# Side-chain swaps in a minibinder for a polymerase nucleotidyl transferase domain

The target is a polymerase nucleotidyl transferase domain-containing protein from the Patescibacteria group.

Target sequence: MNSNLNQISPKIKEIKKKVVPILKEADVIRSSLFGSVVRGEATKDSDIDMLVELPKEKSLLDLVRLEHKLEEVLGKKVDLVTYNSIHPLLKGYIYRDELRIF

Starting binder sequence: LNIDLSKFSDADLRALAGGIILLYVIKDGKLGSATELEKIEYELMADQIYKHLKIMKDNGMPVEEQNKFIEEAIMDAINN

Here is the predicted structure of the unmutated complex.
Amino acid sequence: MNSNLNQISPKIKEIKKKVVPILKEADVIRSSLFGSVVRGEATKDSDIDMLVELPKEKSLLDLVRLEHKLEEVLGKKVDLVTYNSIHPLLKGYIYRDELRIF
Amino acid sequence: LNIDLSKFSDADLRALAGGIILLYVIKDGKLGSATELEKIEYELMADQIYKHLKIMKDNGMPVEEQNKFIEEAIMDAINN
Repeated sequence: MNSNLNQISPKIKEIKKKVVPILKEADVIRSSLFGSVVRGEATKDSDIDMLVELPKEKSLLDLVRLEHKLEEVLGKKVDLVTYNSIHPLLKGYIYRDELRIF
Repeated sequence: LNIDLSKFSDADLRALAGGIILLYVIKDGKLGSATELEKIEYELMADQIYKHLKIMKDNGMPVEEQNKFIEEAIMDAINN
């Protein structure tokens, strides 16, 4: 409930700036970063891990199209996962390193 | 099942995911006969499994939990 999001790394701020317009254009309902980029452990070769929620009429093909567009803009591999596809065994690991984009 | 993903390269993770989906393709009767749309769908299914395996490896999940996920994925593939 504060402005701590404004104190996130320059890398994360750059990622958010680039992805937000694309996510909004694709009708993404909510999105988060997670994984090594949030932990500050990402290297130049690290993938960008993201959660997205798409409207229910969207398909896995729409998810892949979004993933490819994000990869083009970020110049890095992007691994999109939907919130409802997270296996119960992974929930704790993913959500402990979650950083909400919107 | 006795798999330890910490010893898997990225290529190994992709091969495991692909192998699981190959079981599904065989069970679905589509080996060698899938349409282009079906091939795309199988690739997307394999990619989702790969992403979960990669998350499990990257977070150092206990081998027991890794194997439970993999066993469930295999059973889902052969039982539809």

All structures and binding changes here are predicted by a computational model, and none is measured.

## Met61 to Ala

Q: Met61, in a binder loop, rests against the target's Leu89, Leu90 and Tyr93. What happens when it becomes Ala?

A: The swap is predicted to destabilize the complex, so the start remains the running best. The model cannot place this variant reliably, but Ala is probably too short to cover the hydrophobic patch that Met reaches.

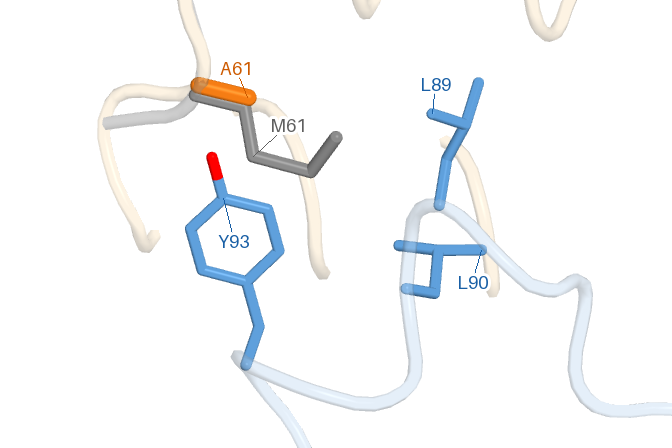
Binder Met61 to Ala, with the old side chain in gray, the new one in orange, and target Leu89, Leu90 and Tyr93 in blue. Each close-up shows one of several predicted models, with close polar atoms joined by dashes; the description keeps to bonds found in a majority of the models.

## Leu44 to Phe and Phe69 to Leu

Q: Leu44 in binder helix 2 touches target Leu60 and Val64, while Phe69 in helix 3 touches target His87. What if the two trade side chains?

A: The variant scores about level with the running best and is not kept. Phe44 adds target Leu63 and Leu69 adds target Leu89, but binder Ile55 and Met56 leave target Leu90, and binder Met61 leaves Leu89. The gains and losses may cancel.

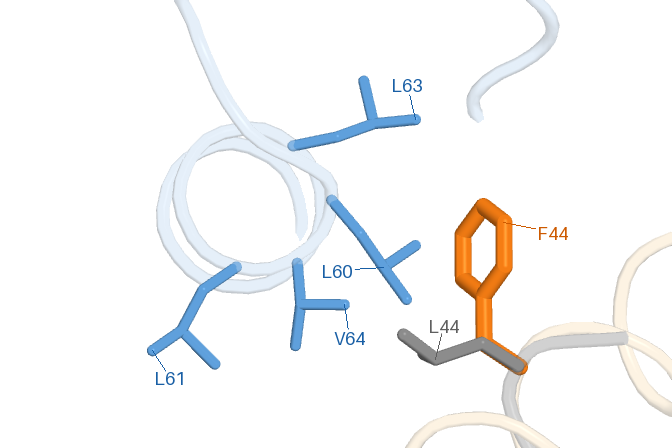
Binder Leu44 to Phe beside target Leu60, Leu61, Leu63 and Val64.

## His52 to Gln

Q: His52 in binder helix 2 hydrogen-bonds to the target backbone at Ser85 and leans on target Leu90. How does Gln compare?

A: The predicted effect is positive, and Gln52 joins the running best. It keeps both contacts and adds a hydrogen bond to the backbone of target His87. Binder Lys51 also meets target Val81, and binder Phe69 meets Leu90. A flexible amide that both donates and accepts hydrogen bonds may match this stretch of backbone better than a ring does.

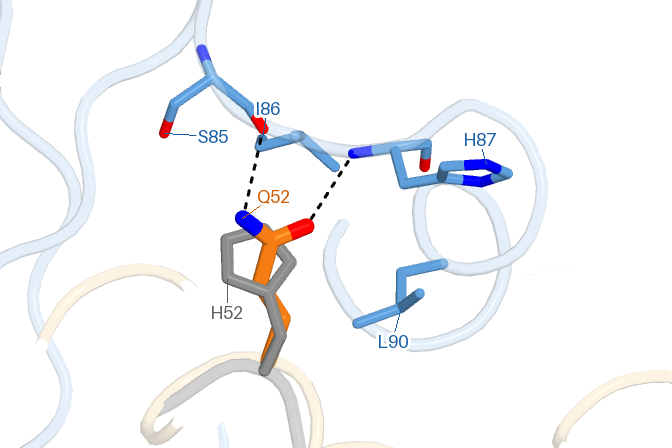
Binder His52 to Gln with target Ser85, Ile86, His87 and Leu90.

## Met61 to Tyr and Glu72 to Ser

Q: The binder's loop residue Met61 covers target Leu89, Leu90 and Tyr93, and Glu72 in helix 3 hydrogen-bonds to target His87. What do Tyr61 and Ser72 do together?

A: They score far below the running best and are dropped. The modelled pose is too uncertain to read. A rigid Tyr may fit the patch poorly, or Ser may be a poorer partner for His87, but the effects cannot be separated.

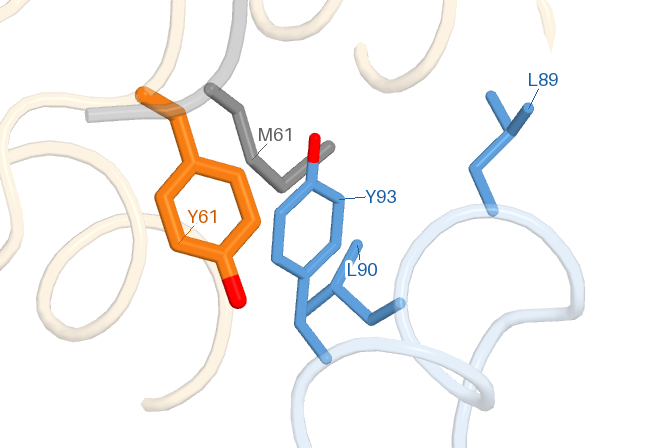
Binder Met61 to Tyr near target Leu89, Leu90 and Tyr93.

## Gln48 to Val

Q: Gln48 in binder helix 2 hydrogen-bonds to the backbone of target Leu80. What follows a swap to Val?

A: Val48 is predicted to stabilize the complex and is carried forward. It gives up the hydrogen bond and only grazes target Leu60. Binder Lys51 and Phe69 also lose their recent contacts with target Val81 and Leu90, respectively. The contacts do not explain this gain.

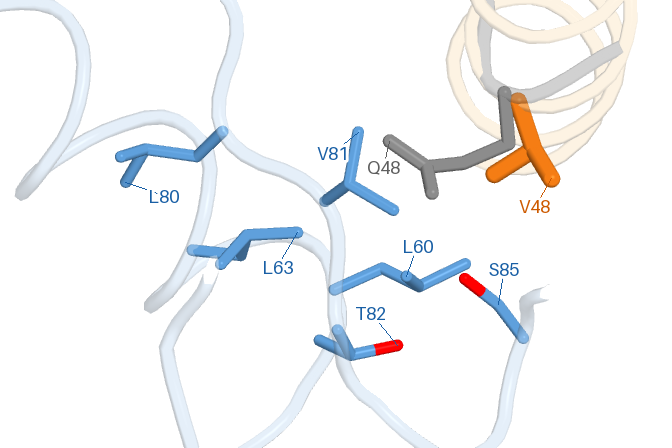
Binder Gln48 to Val among target Leu60, Leu80, Val81 and Ser85.

## Tyr24 to Lys and Lys68 to Gln

Q: Tyr24 in binder helix 1 has no lasting contact with the target, and Lys68 in helix 3 lies against target Leu89. How do Lys24 and Gln68 fare?

A: The pair scores above the running best, and both swaps stay. Lys24 also finds no regular partner, Gln68 retains Leu89, and binder Glu65 now touches that leucine too. A neutral side chain may sit more comfortably beside Leu89, although either swap could be responsible.

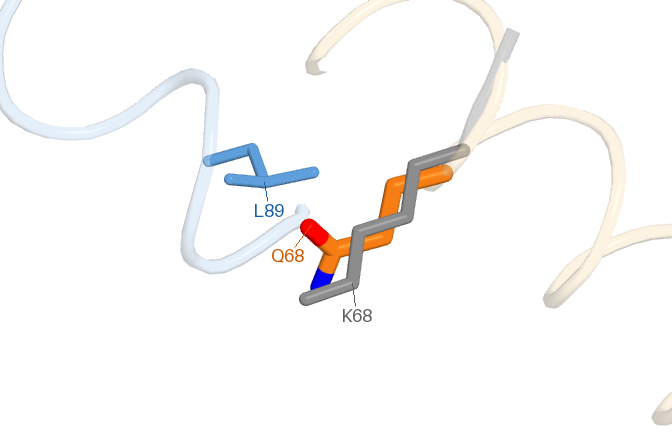
Binder Lys68 to Gln next to target Leu89.

## Glu72 to Asp

Q: Glu72 in binder helix 3 forms a hydrogen bond with target His87. What does shortening it to Asp do?

A: The predicted effect is positive, making this the running best. Asp72 preserves the hydrogen bond and also nestles against His87. The shorter side chain may present the same charge while giving up less freedom of motion.

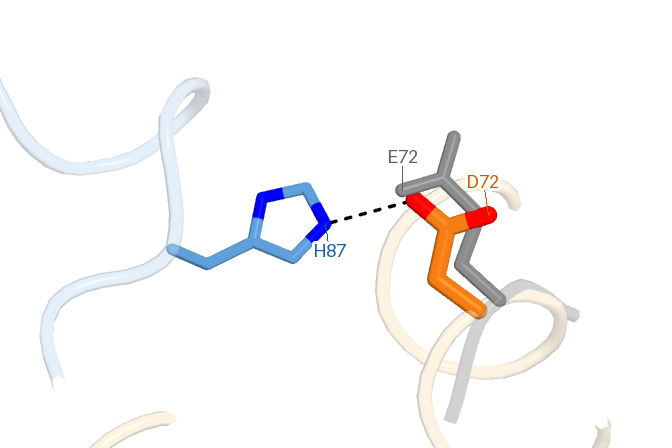
Binder Glu72 to Asp beside target His87.

## Gln52 to Asn and Met61 to Ala

Q: Gln52 in binder helix 2 bonds to the target backbone at Ser85 and His87 and touches Leu90. The binder loop's Met61 spans target Leu89, Leu90 and Tyr93. What if they become Asn and Ala?

A: The variant is predicted to destabilize the complex greatly and is set aside. Asn52 makes the same contacts as Gln, whereas Ala61 holds only Tyr93. Uncovering the leucines is a likely cost, consistent with Ala61 alone, though Asn52 may add to it.

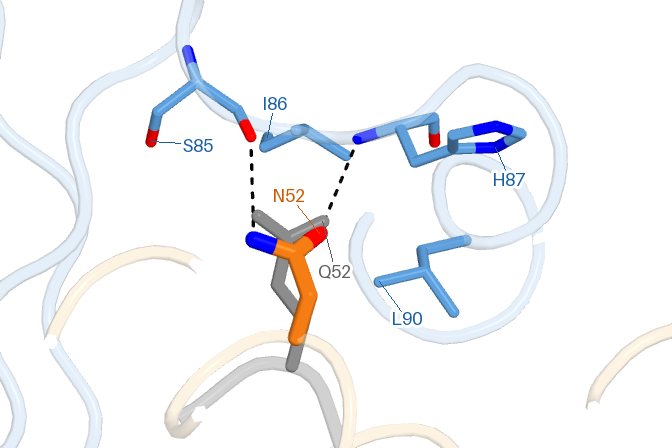
Binder Gln52 to Asn with target Ser85, Ile86, His87 and Leu90.

## Asp72 to Ser

Q: Asp72 in binder helix 3 both hydrogen-bonds to target His87 and sits against it. How does Ser perform here?

A: It scores below the running best, so Asp stays. Ser72 keeps the hydrogen bond without the packing, and binder Gln68 loses target Leu89. Since Glu, Asp and Ser all make this bond, the preference for Asp may reflect its combination of charge and compact shape.

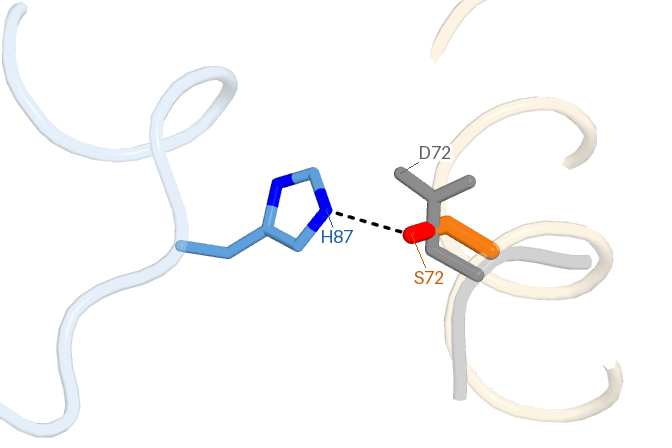
Binder Asp72 to Ser beside target His87.

## Ile55 to Met and Met56 to Lys

Q: In binder helix 2, Ile55 fits against target Phe34, Leu90 and Ile94, and its neighbor Met56 also touches Leu90. What comes of Met55 with Lys56?

A: The predicted effect is strongly negative, and neither swap is kept. No dependable pose emerges. Lys may bring a charge onto a nonpolar surface, and flexible Met may fill the space less well than branched Ile.

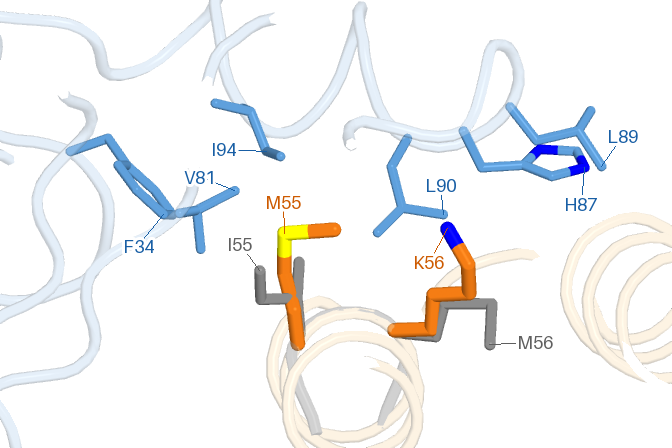
Binder Ile55 to Met and Met56 to Lys, laid onto the earlier design's pose, with target Phe34, Leu90 and Ile94.

## Lys54 to Leu and Asn59 to Ile

Q: In binder helix 2, Lys54 forms salt bridges with target Asp47 and Asp79, while binder Asn59 touches target Tyr93. What happens with Leu54 and Ile59?

A: The variant scores far below the running best and is discarded. Leu54 has no consistent partner, and Ile59 still meets Tyr93. Binder Ile55 loses target Leu90 and Ile94, and binder Met61 loses target Leu89. Both the missing salt bridges and the looser packing plausibly contribute.

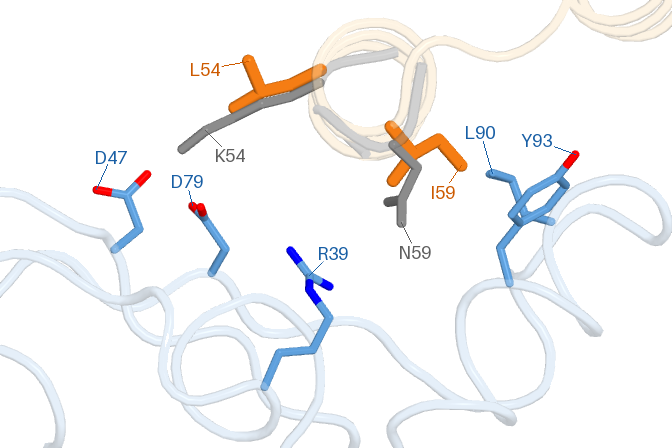
Binder Lys54 to Leu and Asn59 to Ile near target Asp47, Asp79 and Tyr93.

## Glu65 to Trp

Q: Glu65 in binder helix 3 lies against target Leu89 and hydrogen-bonds to target Tyr93. What does Trp do in its place?

A: It is predicted to destabilize the complex sharply, so Glu remains. Trp65 touches Leu89 but drops the bond to Tyr93, which binder Asn59 picks up. Binder Ile55 loses target Ile94, and binder Met61 loses Leu89. The bulky ring probably disturbs the neighboring hydrophobic packing.

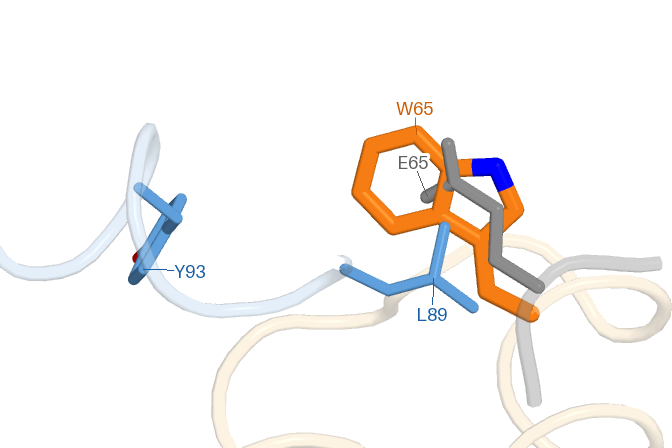
Binder Glu65 to Trp with target Leu89 and Tyr93.

## Met45 to Val and Val48 to Arg

Q: Met45 and Val48 in binder helix 2 both brush target Leu60, and Val48 also skims target Ser85. How do Val45 and Arg48 compare?

A: The predicted effect is negative, leaving the running best unchanged. Val45 makes no lasting contact, and Arg48 only grazes Leu60. Arg may be placing a charge near a hydrophobic surface with no acidic partner, but such faint contacts leave the cause uncertain.

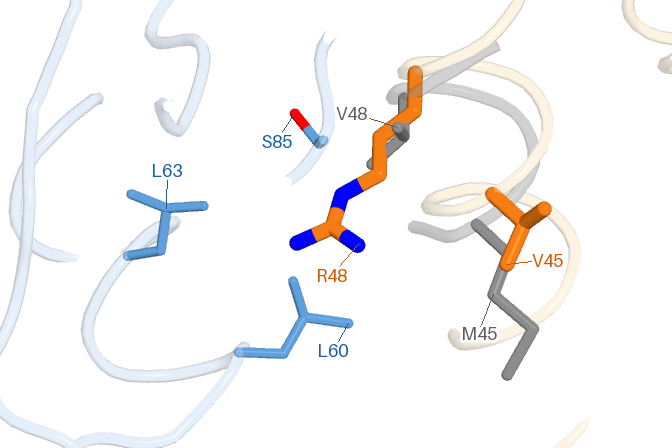
Binder Met45 to Val and Val48 to Arg near target Leu60, Leu63 and Ser85.

## Ile40 to Ala and Leu44 to Ala

Q: In binder helix 2, Ile40 has no regular target partner, while Leu44 contacts target Leu60, Leu61 and Val64. What if both become Ala?

A: The variant scores above the running best and replaces it. Ala40 lightly touches Leu61, and Ala44 keeps only Leu60. Binder Glu41 now packs against Leu61, and binder Lys51 against target Leu80. Meanwhile, binder Glu65 loses its bond to target Tyr93, and binder Asp72 its packing with target His87. Small, helix-favoring alanines may let the helix settle more comfortably, though neither swap can be credited alone.

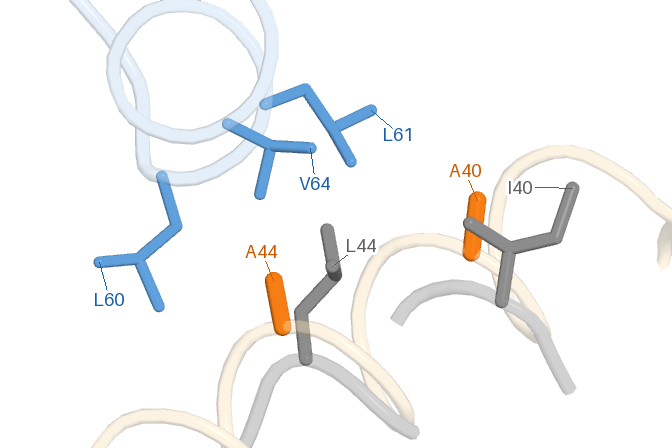
Binder Ile40 to Ala and Leu44 to Ala facing target Leu60, Leu61 and Val64.

## Phe69 to Val

Q: Phe69 in binder helix 3 rests on target His87. What changes with Val?

A: The predicted effect is roughly neutral, and Phe stays. Val69 touches target His87 and Leu89, and binder Asp72 regains its packing with His87. However, binder Gln52, Ile55 and Glu65 lose target Ser85, Leu90 and Leu89, respectively. The trade appears even, suggesting that an aromatic ring is optional here.

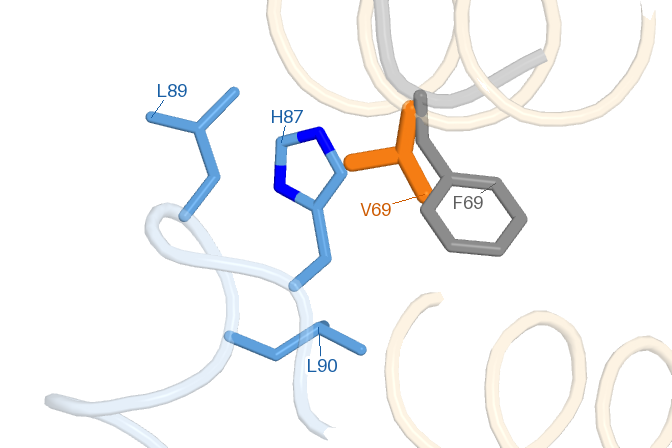
Binder Phe69 to Val with target His87, Leu89 and Leu90.

## Lys54 to Tyr and Phe69 to His

Q: Lys54 in binder helix 2 pairs with target Asp47 and Asp79, close to the like charge of target Lys77. Phe69 in binder helix 3 meets target His87. How do Tyr54 and His69 fare?

A: They are predicted to destabilize the complex greatly, and both are dropped. The model gives no trustworthy pose. Losing the charge that pairs with the aspartates is a plausible cause, as in the Leu54 variant, but His69 may also matter.

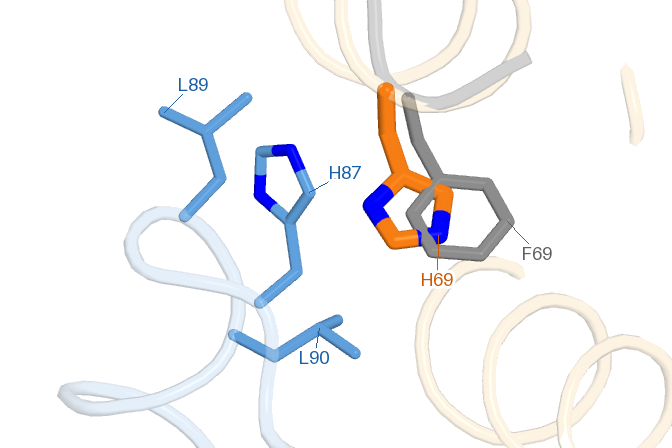
Binder Phe69 to His with target His87, Leu89 and Leu90.

## Ala40 to Trp and Asn59 to Val

Q: Along binder helix 2, Ala40 just reaches target Leu61, while Asn59 touches target Tyr93 and hydrogen-bonds to target Arg96. What do Trp40 and Val59 bring?

A: The pair scores below the running best and is not kept. Trp40 lies against target Leu61 and Arg65, and Val59 retains Tyr93 without the bond to Arg96. That loss may outweigh the new packing, or the large Trp may itself be a burden.

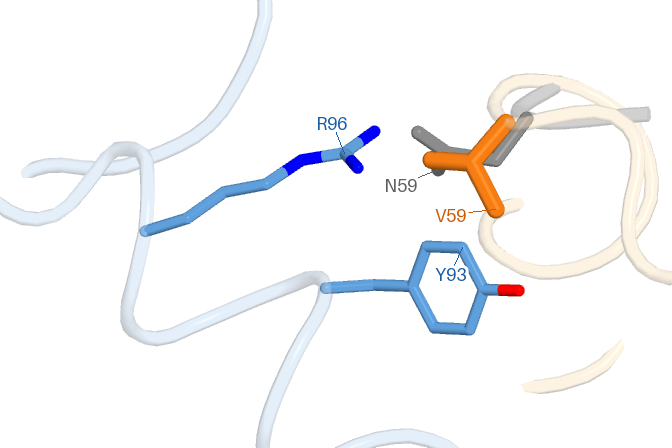
Binder Asn59 to Val beside target Tyr93 and Arg96.

## Lys51 to His

Q: Lys51 in binder helix 2 forms a salt bridge with target Glu67, runs along target Asp79, Leu80 and Val81, and hydrogen-bonds to the Leu80 backbone. What happens with His?

A: The predicted effect is strongly negative, so Lys stays. His51 hydrogen-bonds to Glu67 and Asp79 and still packs against Asp79, but the salt bridge and the Leu80 and Val81 contacts disappear. Binder Val48 also loses target Leu60. Shorter and mostly neutral, His probably cannot supply the reach and charge this site favors.

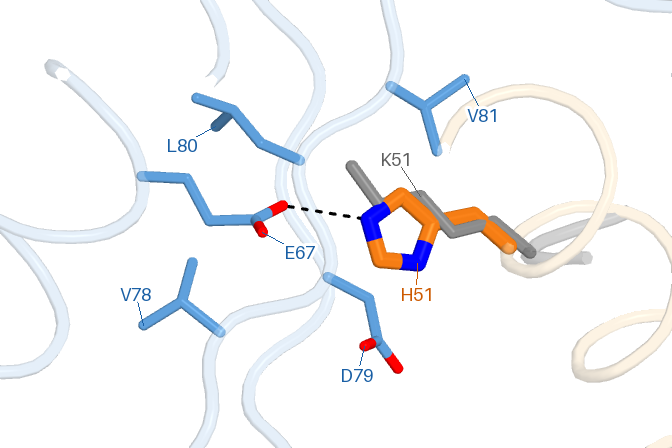
Binder Lys51 to His among target Glu67, Asp79, Leu80 and Val81.

## The final design

The overall best is the variant that introduces Ala40 and Ala44, which also carries Lys24, Val48, Gln52, Gln68 and Asp72. It scores far above the start, and its interface is predicted with confidence.

Final binder sequence: LNIDLSKFSDADLRALAGGIILLKVIKDGKLGSATELEKAEYEAMADVIYKQLKIMKDNGMPVEEQNQFIEDAIMDAINN

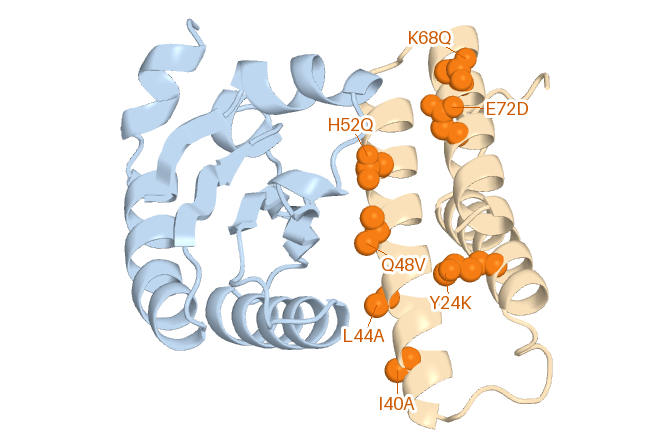
The whole final complex, with the target in pale blue, the binder in pale orange, and side chains that differ from the start as orange spheres.

## What this target wants from a binder

The predictions favor long, positive side chains in the middle of binder helix 2, where Lys51 pairs with target Glu67 and Lys54 with target Asp47 and Asp79. The evidence is cleanest for Lys51, since Lys54 only changes alongside other swaps.

They also favor hydrophobic cover from binder Ile55, Met56 and Met61 over target Phe34, Leu89, Leu90, Tyr93 and Ile94. Around that patch, the preferred binder residues are polar: Gln52 for the target backbone at Ser85 and His87, Asp72 for His87 itself, and possibly Asn59 for target Arg96.

Facing target Leu60 and Leu61, small nonpolar residues score well, with Val at binder position 48 and Ala at 40 and 44 together. Binder position 69 tolerates Phe or Val, and apparently Leu.

The predictions argue against removing either lysine's charge, trimming Met61 to Ala, putting Ser at 72 or Trp at 65, and, less certainly, introducing a charge at 48 or 56. Extra bulk is no sure route to a better predicted fit, because a larger side chain can cost its neighbors their contacts.